User: The target is a GTA-gp10 family protein from Alphaproteobacteria, and the binder is a 91-residue minibinder.

Target: MARQISGEVSLKVGRQVRRLRLEIGGILDLEDHFDMGLVPLLTTRLPECRLGDLAALLVAMTGGAPADEGARRTAAADIHEAGIATAAKAIARCLELTFSGSECSPVVEESVGKKPVRGRRAPSHPT

Starting design: SNFAEIFREVAPGANRREKIFIAASLLLMRAGGDSSDFFEMLGRLRLSPEEKRRYEAAVDKMEEAFERYASPEERERFKRFAREVKRVLRQ

This is the structural model for those sequences.
């Protein structure tokens, strides 16, 4: 299994590497900072590709508090150094990996589990 | 801008994971350049056949929306992106 499946992506900032991972705590902190749910945040603001919004996402993805203006300013500097396009791509990968790479289907209803198996082409369980 | 319009056209009927996939795809289109790392990651995800069908449908709808709202250059870039997504999902 590749490291991509671990839910982390890397972003090179000069000679340093930032590890990006969006955990539940980071999601909650983003929702509190923006006063909106994560999906509305991603759908109404993210397509505009604003540096401040990317910075807040990067802060949450590196374990910081997006409400912290100093952290956001540092993240914005990191984005500028890495290149806005490079940082945006890493953030996009982190978002997709966080939500579509998880097999964390709630097991609350066992009958709905359908997971890719370790073997290829294995039949999935029902959704 | 027109990416918000594209999202609003494609999002109805999409579930949470699909909406995030759509948002990530639009961010990649705005960022420009090479998306090979995204395609490699996508190919390693263990998506169910249903999830693959939904992702392909979302890509088709985005392609239609790009025809309506995007510049000719953006439309061509998305066509290339869509081909790569479909190639990876069909493996």
């Amino acid at each position: 299994m590749a490291r991509q499946i671990s839910g982390e992506v890397s972003l090179k900032v000069g000679r340093q590497v930032r590890r990006l991972r969006l955990e539940i705590g980071g999601i909650l902190d983003l929702e509190d900072h923006f006063d909106m749910g994560l999906v509305p945040l991603l759908t109404t603001r993210l397509p505009e590709c604003r540096l401040g919004d990317l910075a807040a996402l990067l802060v949450a993805m590196t374990g910081g508090a997006p409400a912290d203006e100093g952290a956001r300013r540092t993240a914005a500097a990191d984005i500028h150094e890495a290149g806005i396009a490079t940082a945006a791509k890493a953030i996009a990968r982190c978002l997709e990996l966080t939500f579509s790479g998880s097999e964390c289907s709630p097991v609350v209803e066992e009958s709905v589990g359908k997971k890719p198996v370790r073997g290829r082409r294995a039949p999935s369980h029902p959704t | 801008s027109n990416f918000a319009e594209i999202f609003r056209e494609v999002a109805p009927g999409a579930n949470r994971r699909e909406k995030i996939f759509i948002a990530a795809s639009l961010l990649l289109m705005r960022a420009g350049g090479d998306s090979s790392d995204f395609f490699e990651m996508l190919g390693r995800l263990r998506l169910s056949p249903e999830e693959k069908r939904r992702y392909e449908a979302a890509v088709d709808k985005m392609e239609e929306a790009f025809e309506r709202y995007a510049s000719p250059e953006e439309r061509e870039r998305f066509k290339r992106f869509a081909r790569e997504v479909k190639r990876v999902l069909r493996q």

How does it sit?

Advisor: All structures and binding changes here are computed, and none is confirmed by measurement. Binder helix 2 lays I20, A23, A24 and L27 against a nonpolar target surface that includes L42, L46, A92, L95 and F99. From helix 3, binder D37 forms a salt bridge with target R93, while F38 and M41 lie against target R93 and E96. Binder Y55 hydrogen-bonds to that same E96.

User: Is the F38Y variant predicted to be the better binder?

Advisor: No, it is predicted worse. Tyrosine still lies against target R93 and E96, but contacts shift elsewhere, and binder F21 leaves target E96. The added hydroxyl finds no target hydrogen bond, so it may be a polar group with nothing to repay its burial.

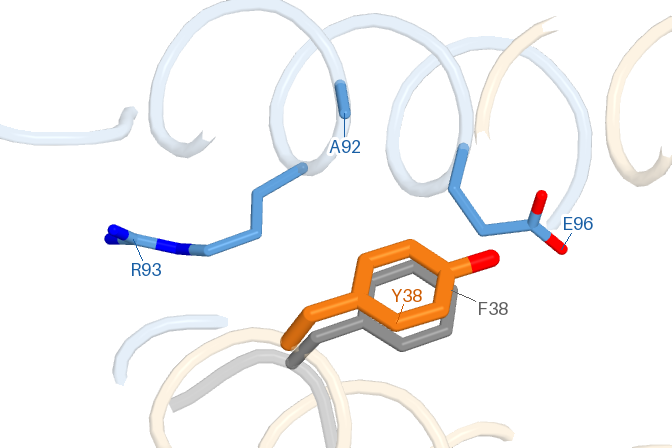
F38Y beside target A92, R93 and E96, with the old side chain gray, the new one orange and target residues blue. Each close-up shows one of several predicted models, with close polar atoms joined by dashes; only those that persist from model to model count as bonds in the text.

User: Rank F38N against the baseline, still the starting design.

Advisor: The baseline is predicted to bind far more strongly, and the variant has no reliable placement. Asparagine is small and polar, and probably cannot replace the ring against the carbon stems of target R93 and E96. Both substitutions suggest a preference for a large, nonpolar side chain.

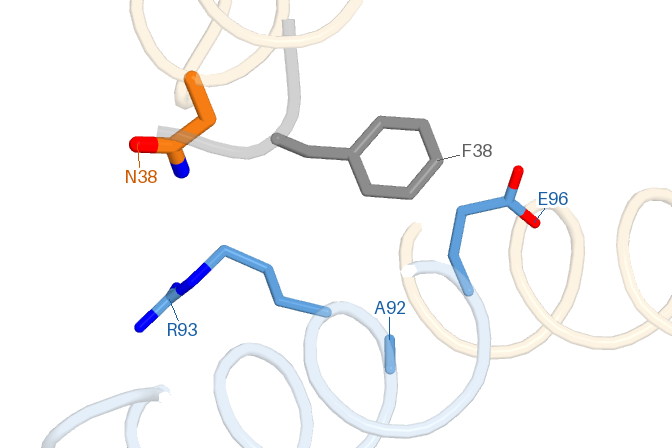
F38N overlaid on the baseline pose, near target A92, R93 and E96.

User: Is predicted binding enhanced by A23M, R30Q and Y55F together?

Advisor: No, it is greatly diminished, with no dependable pose. In the baseline, binder A23 touches target L42 and binder R30 touches target C49. Methionine may crowd the first site, and phenylalanine lacks the hydroxyl that bonds to target E96, but this step cannot separate the effects.

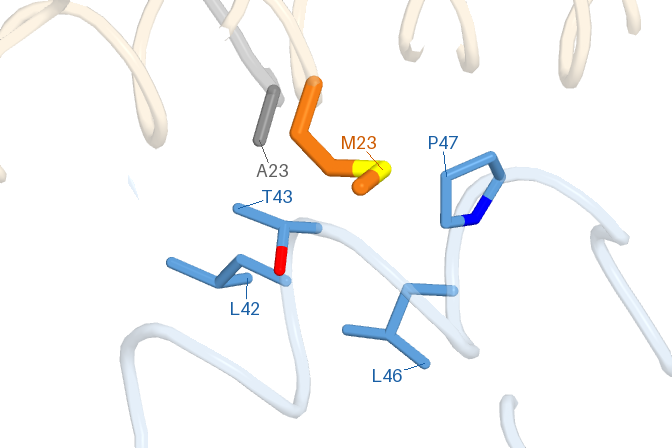
A23M near target L42, T43, L46 and P47.

User: Do S1H, K19V and L45T make a better predicted binder?

Advisor: No, a far worse one, which settles into no convincing pose. Binder S1 has no stable target contact, whereas K19 meets target V39 and L45 meets target S100. The shorter, branched replacements might fall short of those partners, though no single edit can be blamed.

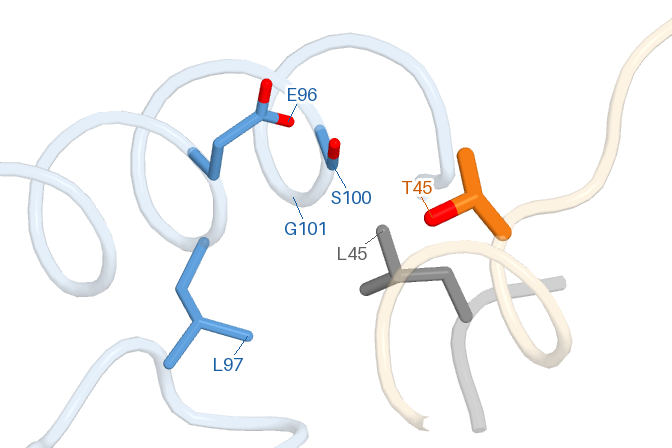
L45T near target E96, L97 and S100.

User: How does Y55R rank against the baseline?

Advisor: The variant is predicted to bind far more strongly, and it becomes the baseline. A salt bridge to target E96 replaces the tyrosine's hydrogen bond and ring contact. Arginine offers hydrogen-bond donors along with a complementary charge, which plausibly explains the gain. Binder I20 also picks up target L42, and binder L47 reaches target S100.

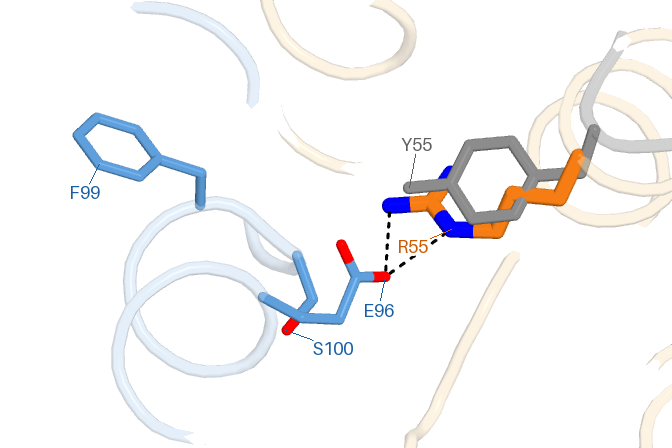
Y55R with target E96, F99 and S100.

User: Do K19W, D37L and R44D enhance predicted binding?

Advisor: No, it drops sharply, and no trustworthy pose emerges. R44D removes a positive charge close to target R3, which could help. However, D37L gives up the salt bridge to target R93, and K19W puts a bulky ring beside target V39. Either might outweigh that relief.

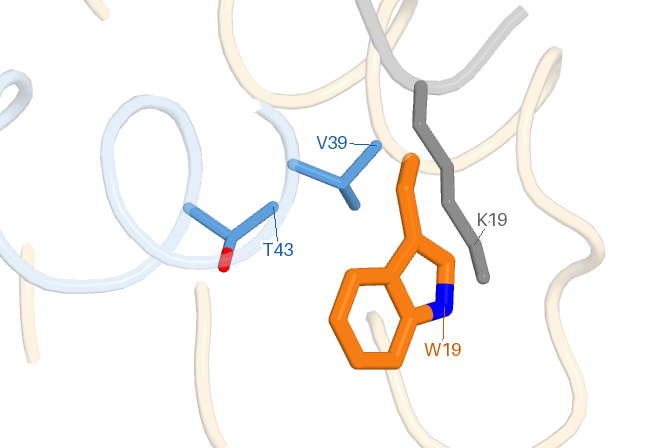
K19W near target V39 and T43.

User: Is F21Y predicted to be the better binder?

Advisor: No, it is predicted far worse. The ring still rests against target E96. Nearby, binder L45 gains E96, binder R55 hydrogen-bonds to target S100, and binder L47 loses S100. These small shifts do not explain so large a drop, though the new hydroxyl may be poorly accommodated.

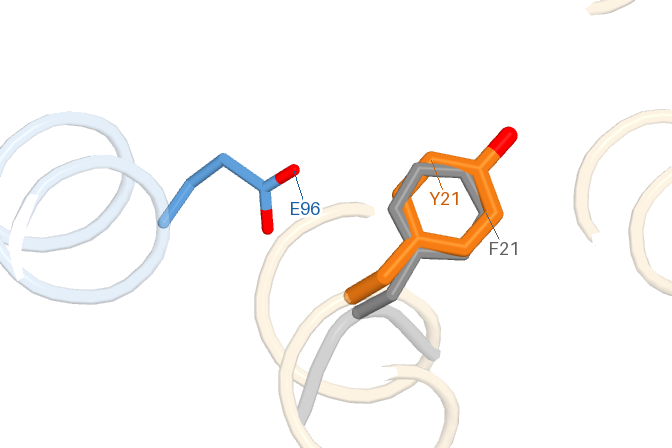
F21Y beside target E96.

User: Rank R17Q, I20V and D37E together against the baseline.

Advisor: The variant is predicted stronger, and all three edits carry forward. Binder R17 lies along target F99, S102 and E103, whereas glutamine hydrogen-bonds to the F99 backbone. The smaller valine keeps target L42, L95 and F99, and glutamate keeps the salt bridge to target R93. Binder L47 loses target S100. These edits largely preserve the local chemistry and may refine the fit, but none can be credited alone.

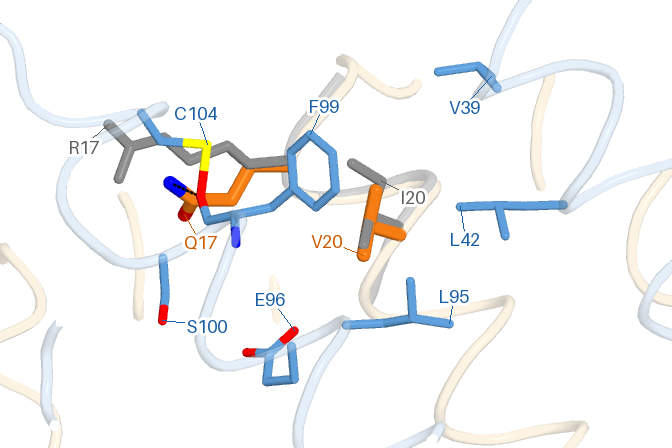
R17Q and I20V with target L42, L95, F99 and S100.

User: Is predicted binding enhanced by Q17E, L27P and R44E?

Advisor: No, it is much diminished, and the binder's position becomes uncertain. Proline is a natural suspect, since it can break helix 2 where binder L27 meets target L46, A88 and A92. Glutamate at 17 also lacks the amide that can donate a hydrogen bond to the target F99 backbone. Binder R44 only grazes target I5.

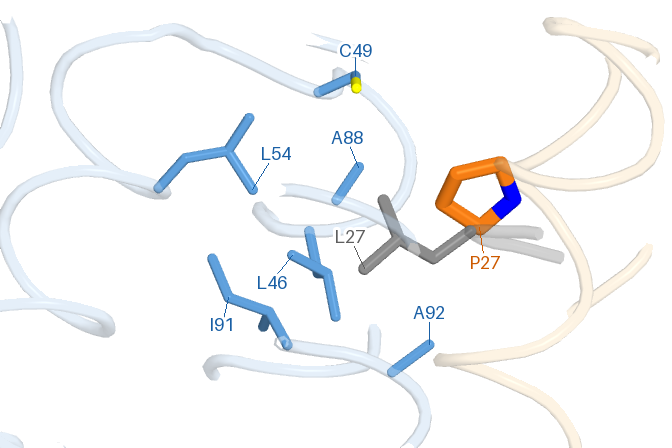
L27P overlaid on the baseline pose, near target L46, A88, I91 and A92.

User: Do A23V, L27M and G32L give a better predicted binder?

Advisor: No, a far worse one. Valine adds target T43 to its L42 contact, methionine trades target A88 for C49 and I91, and residue 32 keeps its backbone bond to target K89. Binder R30 gains target E48, but V20 loses target L42. The new side chains may disturb the seating of helix 2, or the loop may need glycine's flexibility.

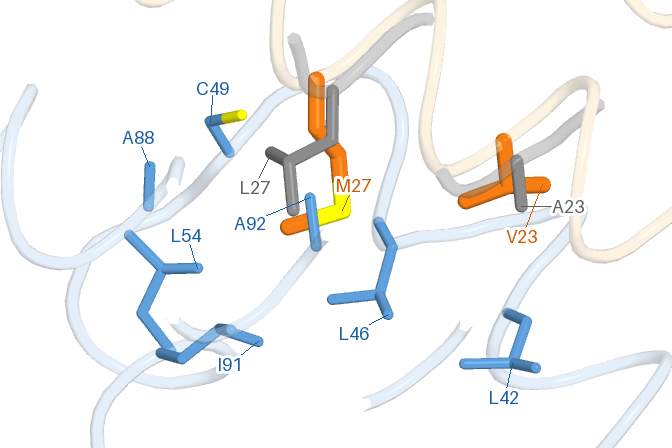
L27M and A23V among target L42, L46, C49, A88, I91 and A92.

User: Where do L28V, E37T and M41F rank?

Advisor: Far below the baseline in predicted binding. Valine keeps target K89 but loses A92. Threonine makes a neutral hydrogen bond to target R93 in place of the salt bridge, and phenylalanine at 41 exchanges target E96 for V9. Binder F38 also slips from target R93 toward A92, so a weaker hold around R93 may contribute.

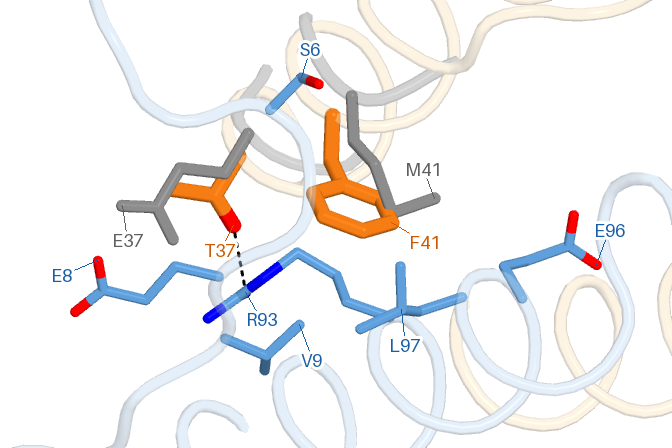
M41F and E37T with target V9, R93, E96 and L97.

User: Do V20M, L27V and G32E enhance predicted binding?

Advisor: No, they greatly diminish it. Methionine exchanges target L95 for V39, valine at 27 keeps leucine's partners and adds target C49, and the backbone bond to target K89 survives. However, binder K19 loses target V39 and binder A23 loses target L42. That suggests a poorer fit along helix 2, although replacing the loop glycine could also matter.

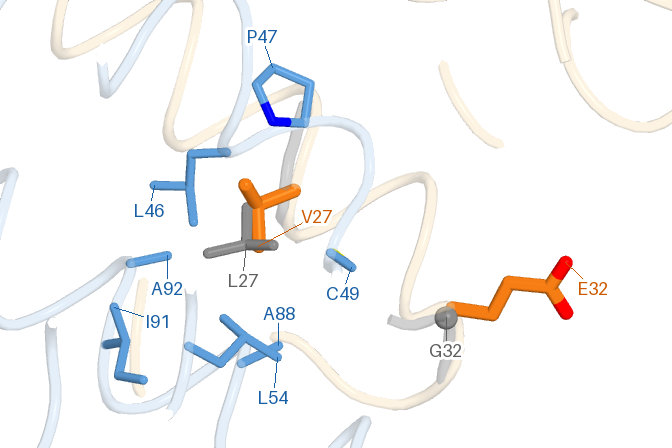
L27V and G32E, shown with target L46, C49, A88 and A92.

User: Is the variant with F21H, A24H and F38N predicted to be better?

Advisor: No, it is predicted far worse, and the pose moves. H24 hydrogen-bonds to target E96, which H21 now only brushes, and N38 bonds to target R93 and the K89 backbone. Meanwhile binder V20 loses target L42 and binder L28 loses target A92. The new polar bonds apparently cannot repay the lost nonpolar contact, in keeping with F38N alone.

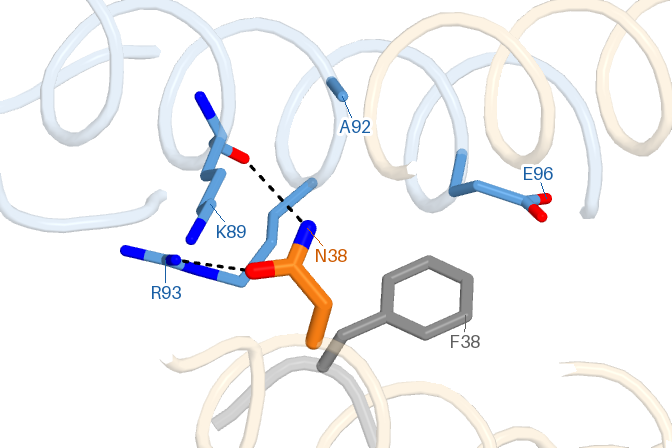
F38N with target K89, A92, R93 and E96.

User: Rank A4T, F7M and R16M against the baseline.

Advisor: The variant is predicted stronger and becomes the baseline. On helix 1, alanine only skims target P47, whereas threonine hydrogen-bonds to target E48. M7 keeps target T43 and adds P47. M16 retains target V39 and F99, nonpolar partners that may suit an uncharged chain better than arginine. Any of the three could contribute.

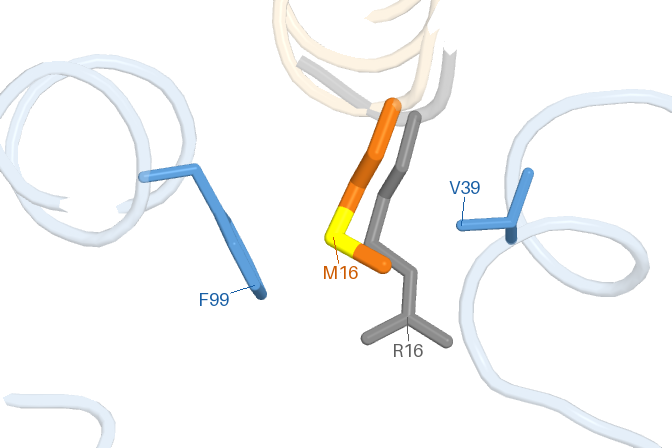
R16M beside target V39 and F99.

User: Is predicted binding enhanced by A11F, A24R and R46K?

Advisor: No, it falls steeply, and no credible pose is found. Binder A24 sits directly against target A92, where arginine probably lacks room, as histidine may have. Binder A11 is only just in reach of target T43, and R46 has no lasting target contact. The cause is not isolated.

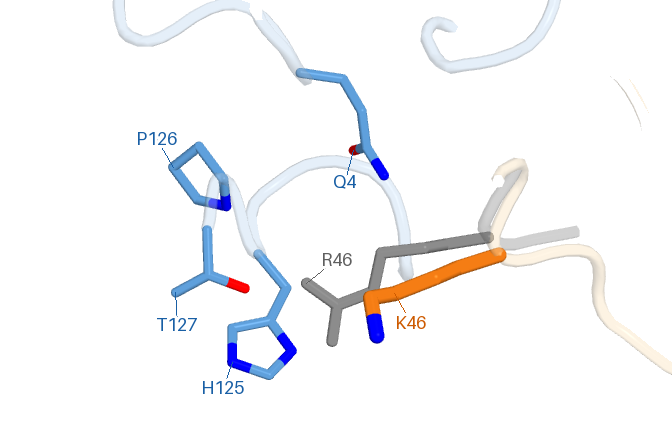
R46K overlaid on the baseline pose, with target Q4, H125, P126 and T127.

User: Do F3M, F21M and R46K make a better predicted binder?

Advisor: No, it is predicted worse. M3 makes firmer contact with target P47, M21 stays against target E96, and K46 just brushes target C104. Binder Q17, however, loses its hydrogen bond to the target F99 backbone. That loss, or the missing ring at 21, may account for the decline.

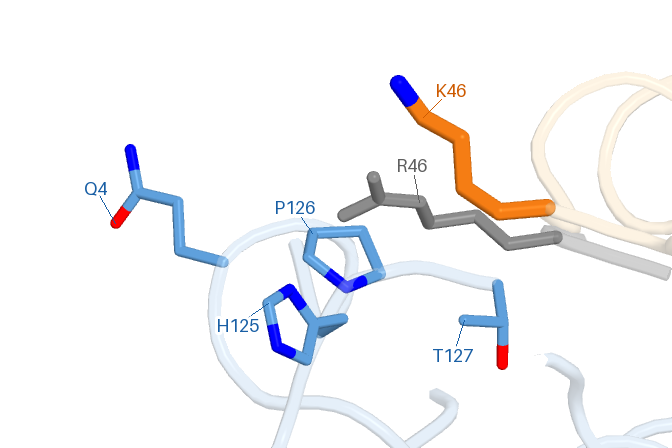
R46K with target Q4, H125, P126 and T127.

User: Which design is best overall?

Advisor: It is the one carrying A4T, F7M, R16M, R17Q, I20V, D37E and Y55R. It is predicted to bind far better than the start, and its interface is modelled with confidence.

Final design: SNFTEIMREVAPGANMQEKVFIAASLLLMRAGGDSSEFFEMLGRLRLSPEEKRRREAAVDKMEEAFERYASPEERERFKRFAREVKRVLRQ

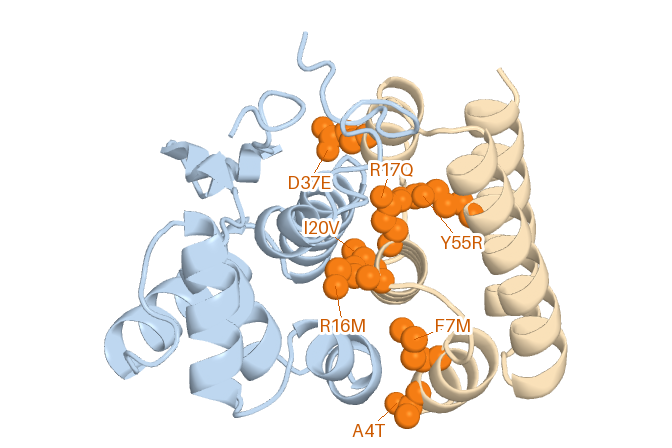
The whole final complex, with the target pale blue, the binder pale orange and side chains that differ from the start as orange spheres.

User: What does this target want from a binder?

Advisor: The predictions favor opposite charges facing target E96 and R93: arginine at binder position 55, the clearest single-edit gain, and an acidic residue at 37. They favor phenylalanine at binder 21 and 38, where even an added hydroxyl is unfavorable, with M41 alongside.

Along helix 2, they favor a close nonpolar fit, with binder V20 against target L95 and F99, alanines at 23 and 24, and leucines at 27 and 28. Around the edges, the favored binder has T4 bonding to target E48, Q17 bonding to the target F99 backbone, methionines at 7 and 16, and G32 by target K89. These preferences come from grouped edits and are less certain.

The predictions argue against extra bulk at binder 23 and 24, proline within helix 2, losing the negative charge at 37, and trading nonpolar contact at 21 or 38 for polar groups.